The target is an AlpA family transcriptional regulator from Sutterellaceae. The site spans its central helices, the adjoining loops and its C-terminal tail.

Target sequence: MLKEKMMSNERISGVQAVRLIPAKTVARILNINVRTVWKFMQNKPNFPQPLKRFPRYTRWNEADILNWRDTPQI

The starting binder is an antibody Fv: VH: QVQLVQSGAEVKKPGSSVKVSCKASGYTITDHSLHWVRQAPGQGLEWIGYIEALVGRTEYNQKFKDKATITADESTNTAYMELSSLRSEDTAVYYCARGFSVLAYWGQGTLVTVSS VL: DIQMTQSPSTLSASVGDRVTITCSASSSISSVHWYQQKPGKAPKLLIYTTSKLQSGVPARFSGSGSGTEFTLTISSLQPDDFATYYCHQGRYGPSTFGQGTKVEVK

Predicted starting complex, target first:
């Protein structure tokens, strides 16, 4: 919740940092319902998969989601 | 293969309404966002709004908020746009297009002519 | 809202010419997309995310830019390239298009 605002601080550093985002943020970026995010994760070919280093939490690389949004999808 | 096929041209009188359809094939409309774009004669492209069809979530260009209503029917894989209270300046070709940010697939366009 | 302004509005050119079309955004954006449109036809995606060539688009088309300034370049104009070109941003607020650039026979 409050920790997710650290994203803006990392932008100032000038070094590209991996920003990890929850499903609600993925939904907001794609302008879809969060239920659709889970459907895409499970069923949509080439949808970015969450990182596996957090087994109790589901997180995506924000850059992957932004790139997927801006790429023509089959 | 992905196709968007729109309904045919319409000639309407001022004050009436029109409903344009966009039938998708080669994919399920709940898997992508679908947009409507208009082009008045001799003019450029103007974004109207979009629908995310799984839950019917829409967003509109403020200019068209009270003019256009975008819907979808998952059972027929078809999106619709209704234009209300038609005026002569609503004369345009209306396109549906698929994408989240970039619009890679377009319908063929539907000419709506509003004249007395 | 992001306004997209193309320059020039009309461009007269001959086959073989290098053609450059510019697109200026009213504030900084990450990328633009470029479309080609011929009379009576729907727009066709050429370039996405500023510089990436859509499948089936000839290599003479290229795109570049960042911030507020973006360009579409046709390295050697062909007869099939006489058309109207639009830049587009779909990420920041309402989706917006440039007003178009018509490339016509000199």

Residues are numbered sequentially along each chain; binder residues are marked heavy or light, and the rest are the target's. All structures and binding changes here come from computational prediction, not measurement.

## Step 1: CDR-H3 and light framework

With heavy F100K/V102P and light Y48A, the design is predicted to bind much more weakly than the start, which remains the incumbent. Heavy F100 normally lies against F40, W68, R69 and Q73, while heavy V102 and light Y48 cover T71 and P72. The variant cannot be placed reliably, but stripping away so much nonpolar contact is a plausible cause.

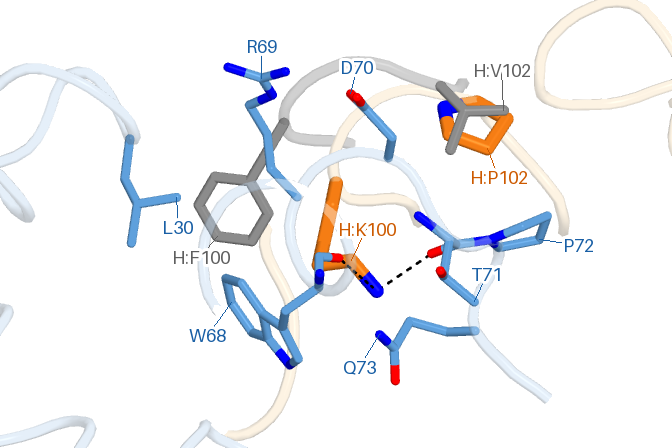
Heavy F100K/V102P near W68, R69, T71 and P72, with old side chains gray, new ones orange and target residues blue. Here and below, any dashes link polar atoms that lie close in one sampled model; the text goes by what most predictions agree on, which may be fewer bonds.

## Step 2: Heavy 101

Heavy S101H, in CDR-H3, is predicted to bind more weakly and is dropped. The serine hydrogen-bonds to D70 and pairs its backbone with that of R69. A ring may be too bulky for so close an approach, though the variant's pose is uncertain.

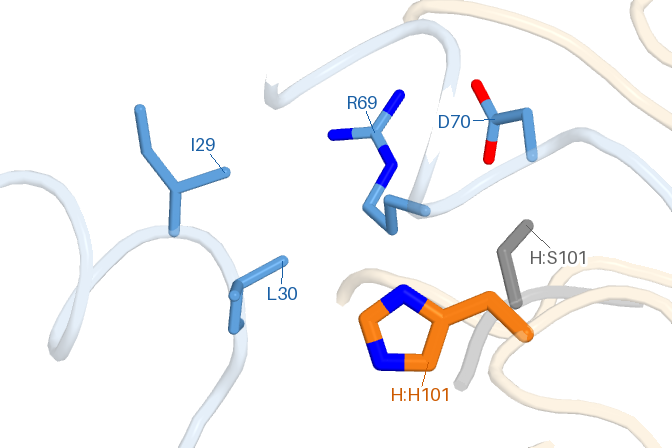
Heavy S101H beside L30, R69 and D70.

## Step 3: Heavy 105

Heavy Y105S, at the end of CDR-H3, also weakens predicted binding. The tyrosine only grazes Q73 and I74, and the variant has no dependable pose, so the contacts leave this loss unexplained.

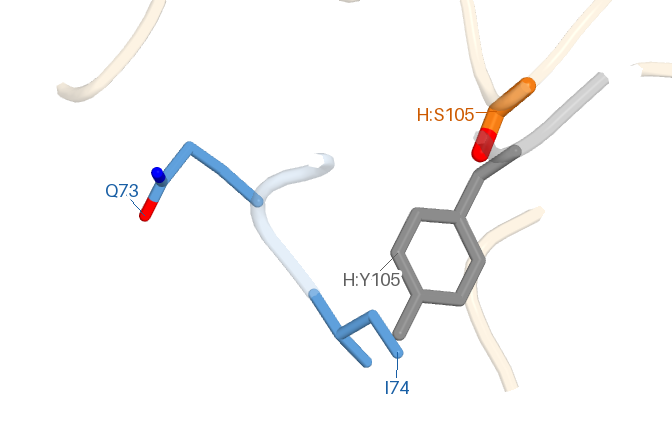
Heavy Y105S near Q73 and I74.

## Step 4: CDR-H2, H3 and L3

Combining heavy L54G/S101R with light R91L gives a design predicted to bind far more weakly. In the incumbent, heavy L54 touches T36, heavy S101 holds R69 and D70, and light R91 rests on L66 and R69. No clear pose emerges. An arginine crowding R69 could be costly, but its effect cannot be separated from the others.

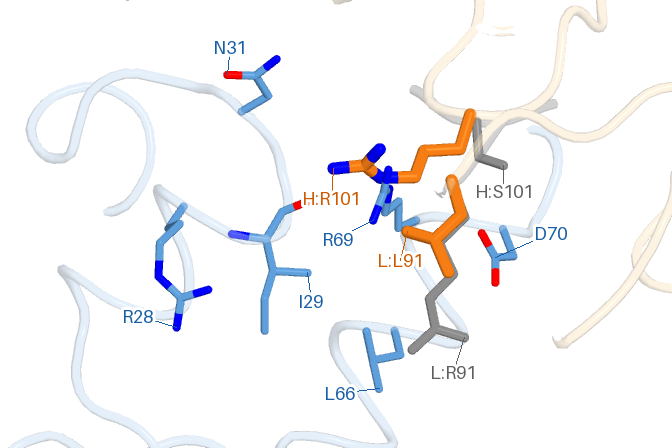
Heavy S101R and light R91L near L66, R69 and D70, with the variant overlaid on the earlier pose.

## Step 5: CDR-H2, H3 and L2

Heavy Y50L/F100H with light T49L is predicted to bind more weakly. The original heavy Y50 and light T49 hydrogen-bond to the backbones of N31 and D70 respectively, which leucine side chains cannot do. Histidine also offers F40 and W68 a more polar ring. Any of these might matter, as the new contacts are unresolved.

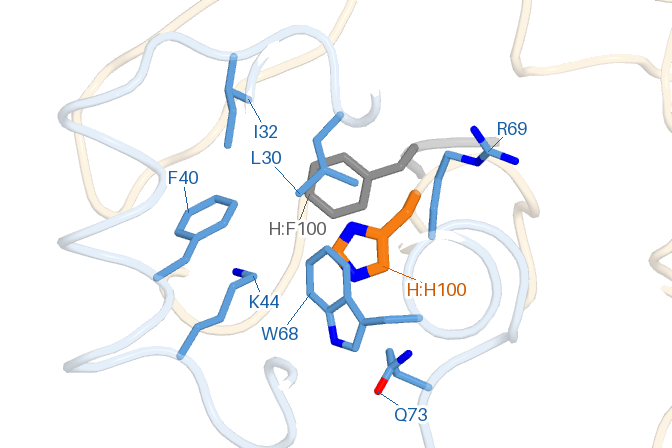
Heavy F100H among L30, F40, W68 and R69.

## Step 6: CDR-H2 and H3

Predicted binding is much weaker with heavy Y50T/R98Y/S101D, so the start is still the incumbent. The replaced residues supply hydrogen bonds to N31, Q73, R69 and D70. Aspartate might be repelled by D70, and tyrosine may miss the Q73 backbone, but there is no trustworthy pose to check either idea.

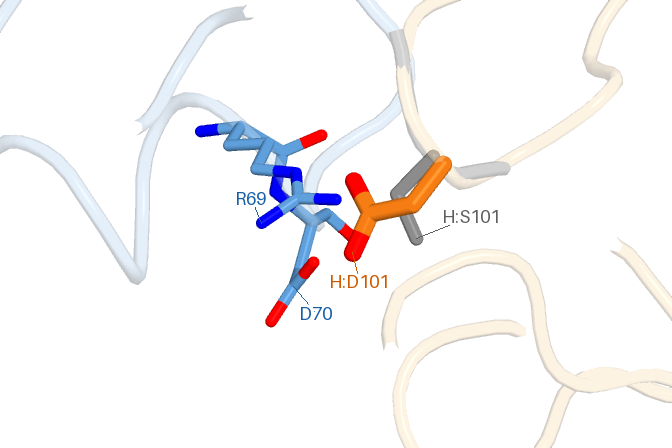
Heavy S101D beside R69 and D70, with the variant superimposed on the earlier pose.

## Step 7: Heavy 57

Heavy R57Q, in CDR-H2, is predicted to bind much more tightly and becomes the incumbent. The arginine lies against N31 and bonds to its backbone, whereas glutamine merely brushes T36. Heavy Y50 also leaves N31, and heavy H32 loses its hydrogen bond to K44. In exchange, heavy E52 meets F40 and forms a salt bridge with K44, and heavy D31 reaches P45.

The benefit seems to come from this rearrangement. Removing a long, positive side chain may let the heavy chain settle against a surface that already carries K39 and K44.

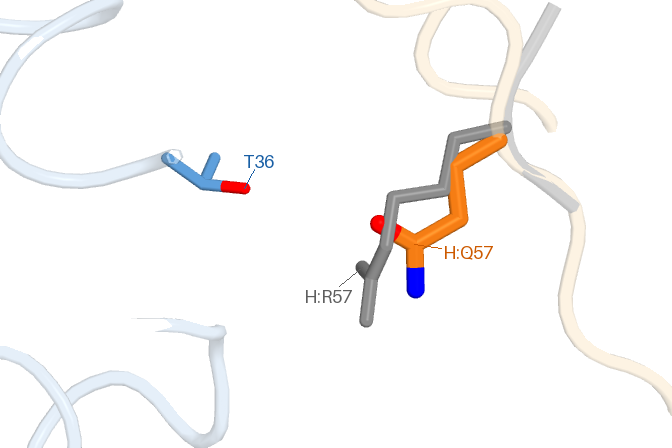
Heavy R57Q near T36, with the old binder overlaid on the new pose.

## Step 8: Light 31

Light S31F, in CDR-L1, is predicted to bind more weakly than the new incumbent. Serine scarcely reaches D70, while phenylalanine presses against it, and the heavy T30 backbone gains a hydrogen bond to K44. Covering a carboxylate with a nonpolar ring may cost more than the added contact returns.

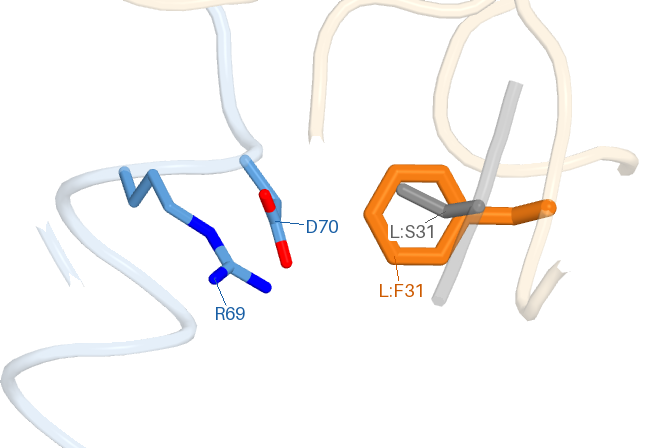
Light S31F beside R69 and D70.

## Step 9: Heavy 31

With heavy D31Q in CDR-H1, the design is predicted to bind more tightly, and the substitution is kept. Both residues sit against P45 and hydrogen-bond to K44 through their backbone. The visible difference is next door, where heavy H32 now also meets P45, suggesting that the loop fits more snugly.

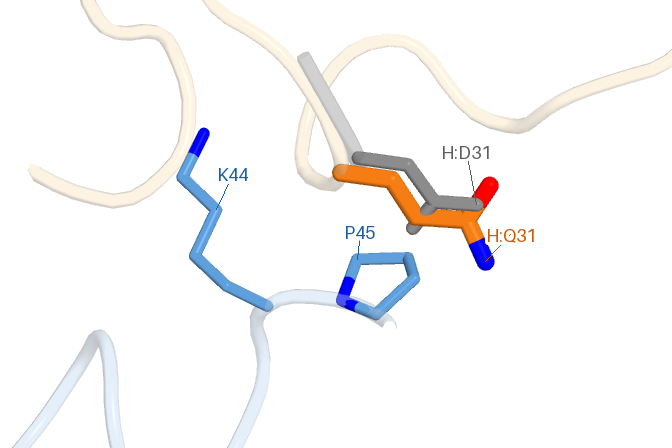
Heavy D31Q beside K44 and P45.

## Step 10: Heavy 32

Heavy H32A, in the same loop, is predicted to bind far more weakly. Histidine contacts both P45 and Q73, whereas alanine only skims K44. Heavy V102 also loses T71, and new contacts elsewhere, including heavy R98 with the I74 backbone, do not compensate. The ring probably matters because it bridges the target's central loop and tail.

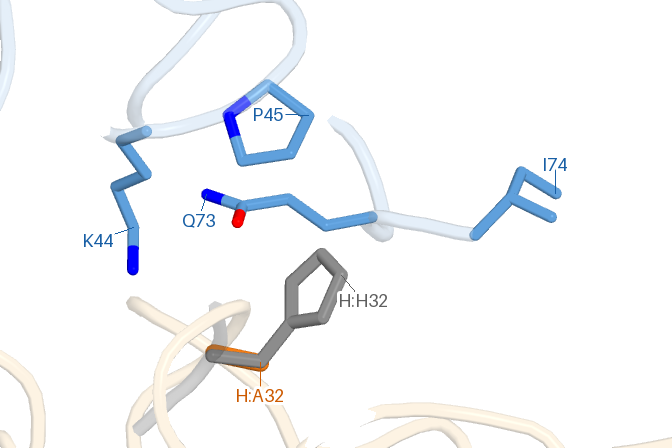
Heavy H32A among K44, P45, Q73 and I74.

## Step 11: The light CDRs

Light H33N/Q54Y/R91S is predicted to bind more tightly and takes over as incumbent. Light N33 gives up a marginal contact with D70, and light Y54 lies against P72, which glutamine hardly reaches. Light S91 keeps contact with R69 and hydrogen-bonds to both R69 and D70, where arginine put a positive charge close to R69. Relieving that repulsion is an attractive explanation, although this step isolates none of the substitutions.

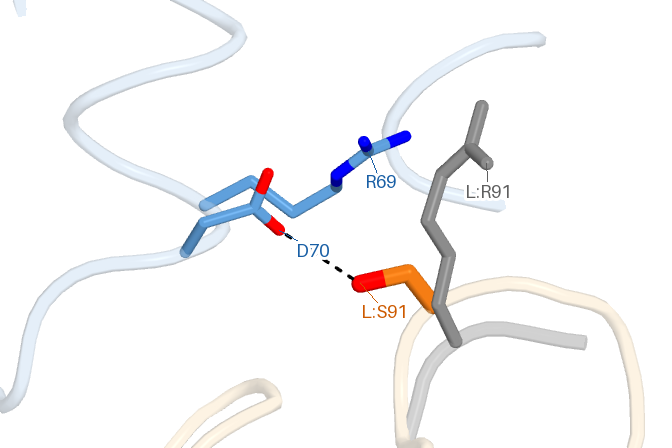
Light R91S beside R69 and D70.

## Step 12: Heavy 100

Heavy F100L, in CDR-H3, leads to weaker predicted binding. Phenylalanine reaches L30, F40, W68 and R69; leucine keeps the last two and adds Q73, but loses L30 and F40. Elsewhere, hydrogen bonds to N31 and K44 appear, while heavy H32 loses its bond to Q73 and light L45 leaves P72. This hydrophobic patch appears to prefer the larger aromatic side chain.

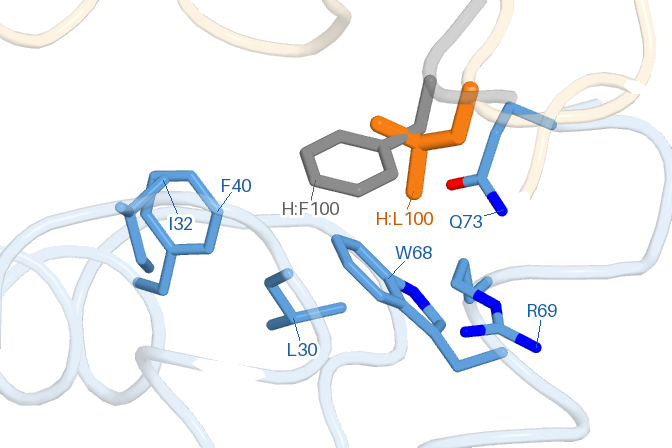
Heavy F100L among L30, F40, W68, R69 and Q73.

## Step 13: CDR-H1 and H2

The heavy I29L/Q31S/Q57Y variant is predicted to bind more weakly and is set aside. Neither residue at heavy 29 holds a target contact, and heavy S31 preserves the interactions with K44 and P45. Heavy Y57 loses only glutamine's glancing contacts with N31, I32, N33 and T36. These small differences do not identify a cause.

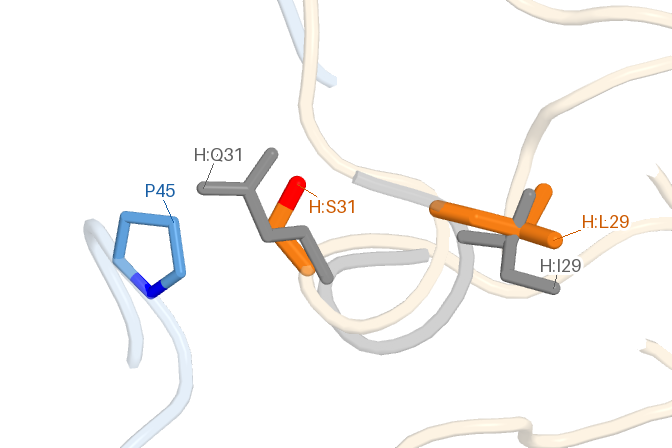
Heavy I29L/Q31S shown with P45.

## Step 14: Light 54

Light Y54Q, a reversion in CDR-L2, is predicted to bind about as tightly as the incumbent, which keeps its tyrosine. Contact with P72 fades and heavy H32 loses its hydrogen bond to Q73, at no evident cost. The gain in step 11 therefore probably owes more to light R91S, light H33N or both.

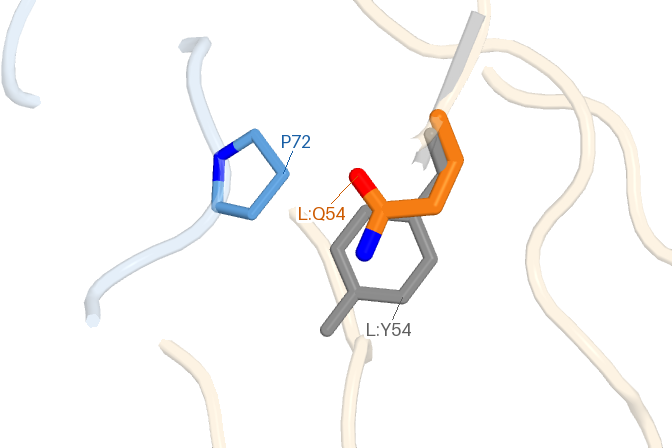
Light Y54Q beside P72.

## Step 15: Light 31

Light S31G leaves predicted binding essentially unchanged and is not adopted. Glycine loses only a faint contact with D70. Taken with step 8, this suggests that the CDR-L1 serine contributes little, although its position is ill suited to a bulky nonpolar group.

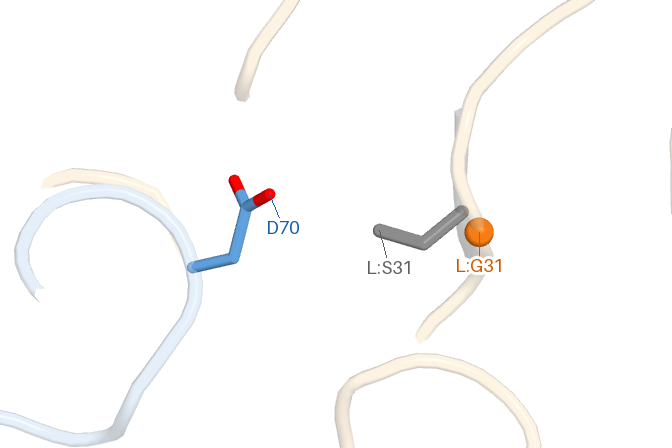
Light S31G near D70.

## Step 16: Light 49

With light T49K in CDR-L2, predicted binding is about the same, and the incumbent stands. Threonine's hydrogen bond to the D70 backbone gives way to one between lysine and N67, with the lysine lying along D70. Further bonds, from heavy H32 to the I74 backbone and light Y92 to R69, bring no clear net benefit.

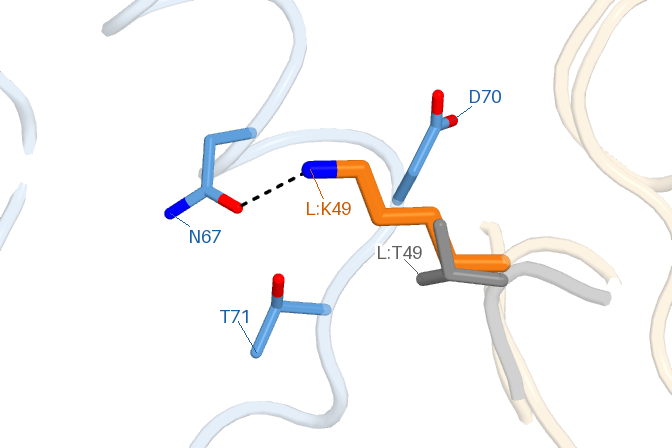
Light T49K near N67, D70 and T71.

## The resulting design

The best design is the incumbent from step 11, carrying heavy D31Q/R57Q and light H33N/Q54Y/R91S. It is predicted to bind much more tightly than the start, and its interface is modelled with confidence.

Its sequence: VH: QVQLVQSGAEVKKPGSSVKVSCKASGYTITQHSLHWVRQAPGQGLEWIGYIEALVGQTEYNQKFKDKATITADESTNTAYMELSSLRSEDTAVYYCARGFSVLAYWGQGTLVTVSS VL: DIQMTQSPSTLSASVGDRVTITCSASSSISSVNWYQQKPGKAPKLLIYTTSKLYSGVPARFSGSGSGTEFTLTISSLQPDDFATYYCHQGSYGPSTFGQGTKVEVK

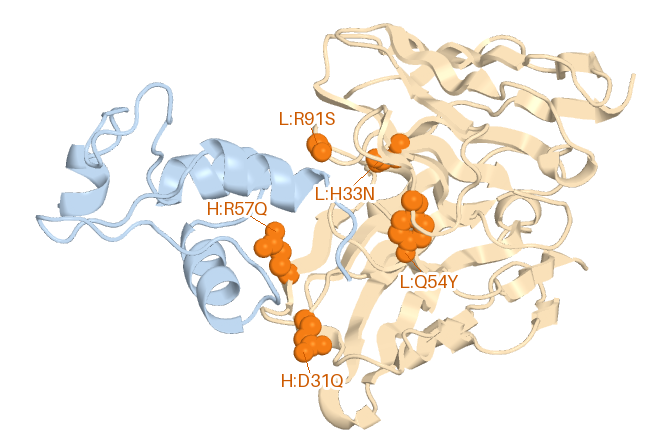
The final complex, with the target pale blue, the binder pale orange and side chains that differ from the start as orange spheres.

## What the target wants

The predictions favor an interface built around two rings: phenylalanine at heavy 100, against L30, F40, W68 and R69, and histidine at heavy 32, spanning P45 and Q73. Shrinking either alone weakens predicted binding. The tail at T71 and P72 is covered by nonpolar surface from heavy V102, light L45 and light Y48, though none is tested alone.

Around R69 and D70, the models favor small hydrogen-bonding residues, namely serine at heavy 101 and, less certainly, light 91. Across the site, they prefer glutamine to the starting residues at heavy 31 and 57, in a pose where heavy E52 pairs with K44 and heavy L54 and V55 lie along the helix carrying K39. Light 49 accepts threonine or lysine, and light 54 tyrosine or glutamine.

The predictions argue against bulk at heavy 101 or light 31, arginine at heavy 57, serine in place of heavy Y105 and, tentatively, positive charge close to R69. Added contacts alone are a poor guide, since several variants gain them without being predicted to bind more tightly.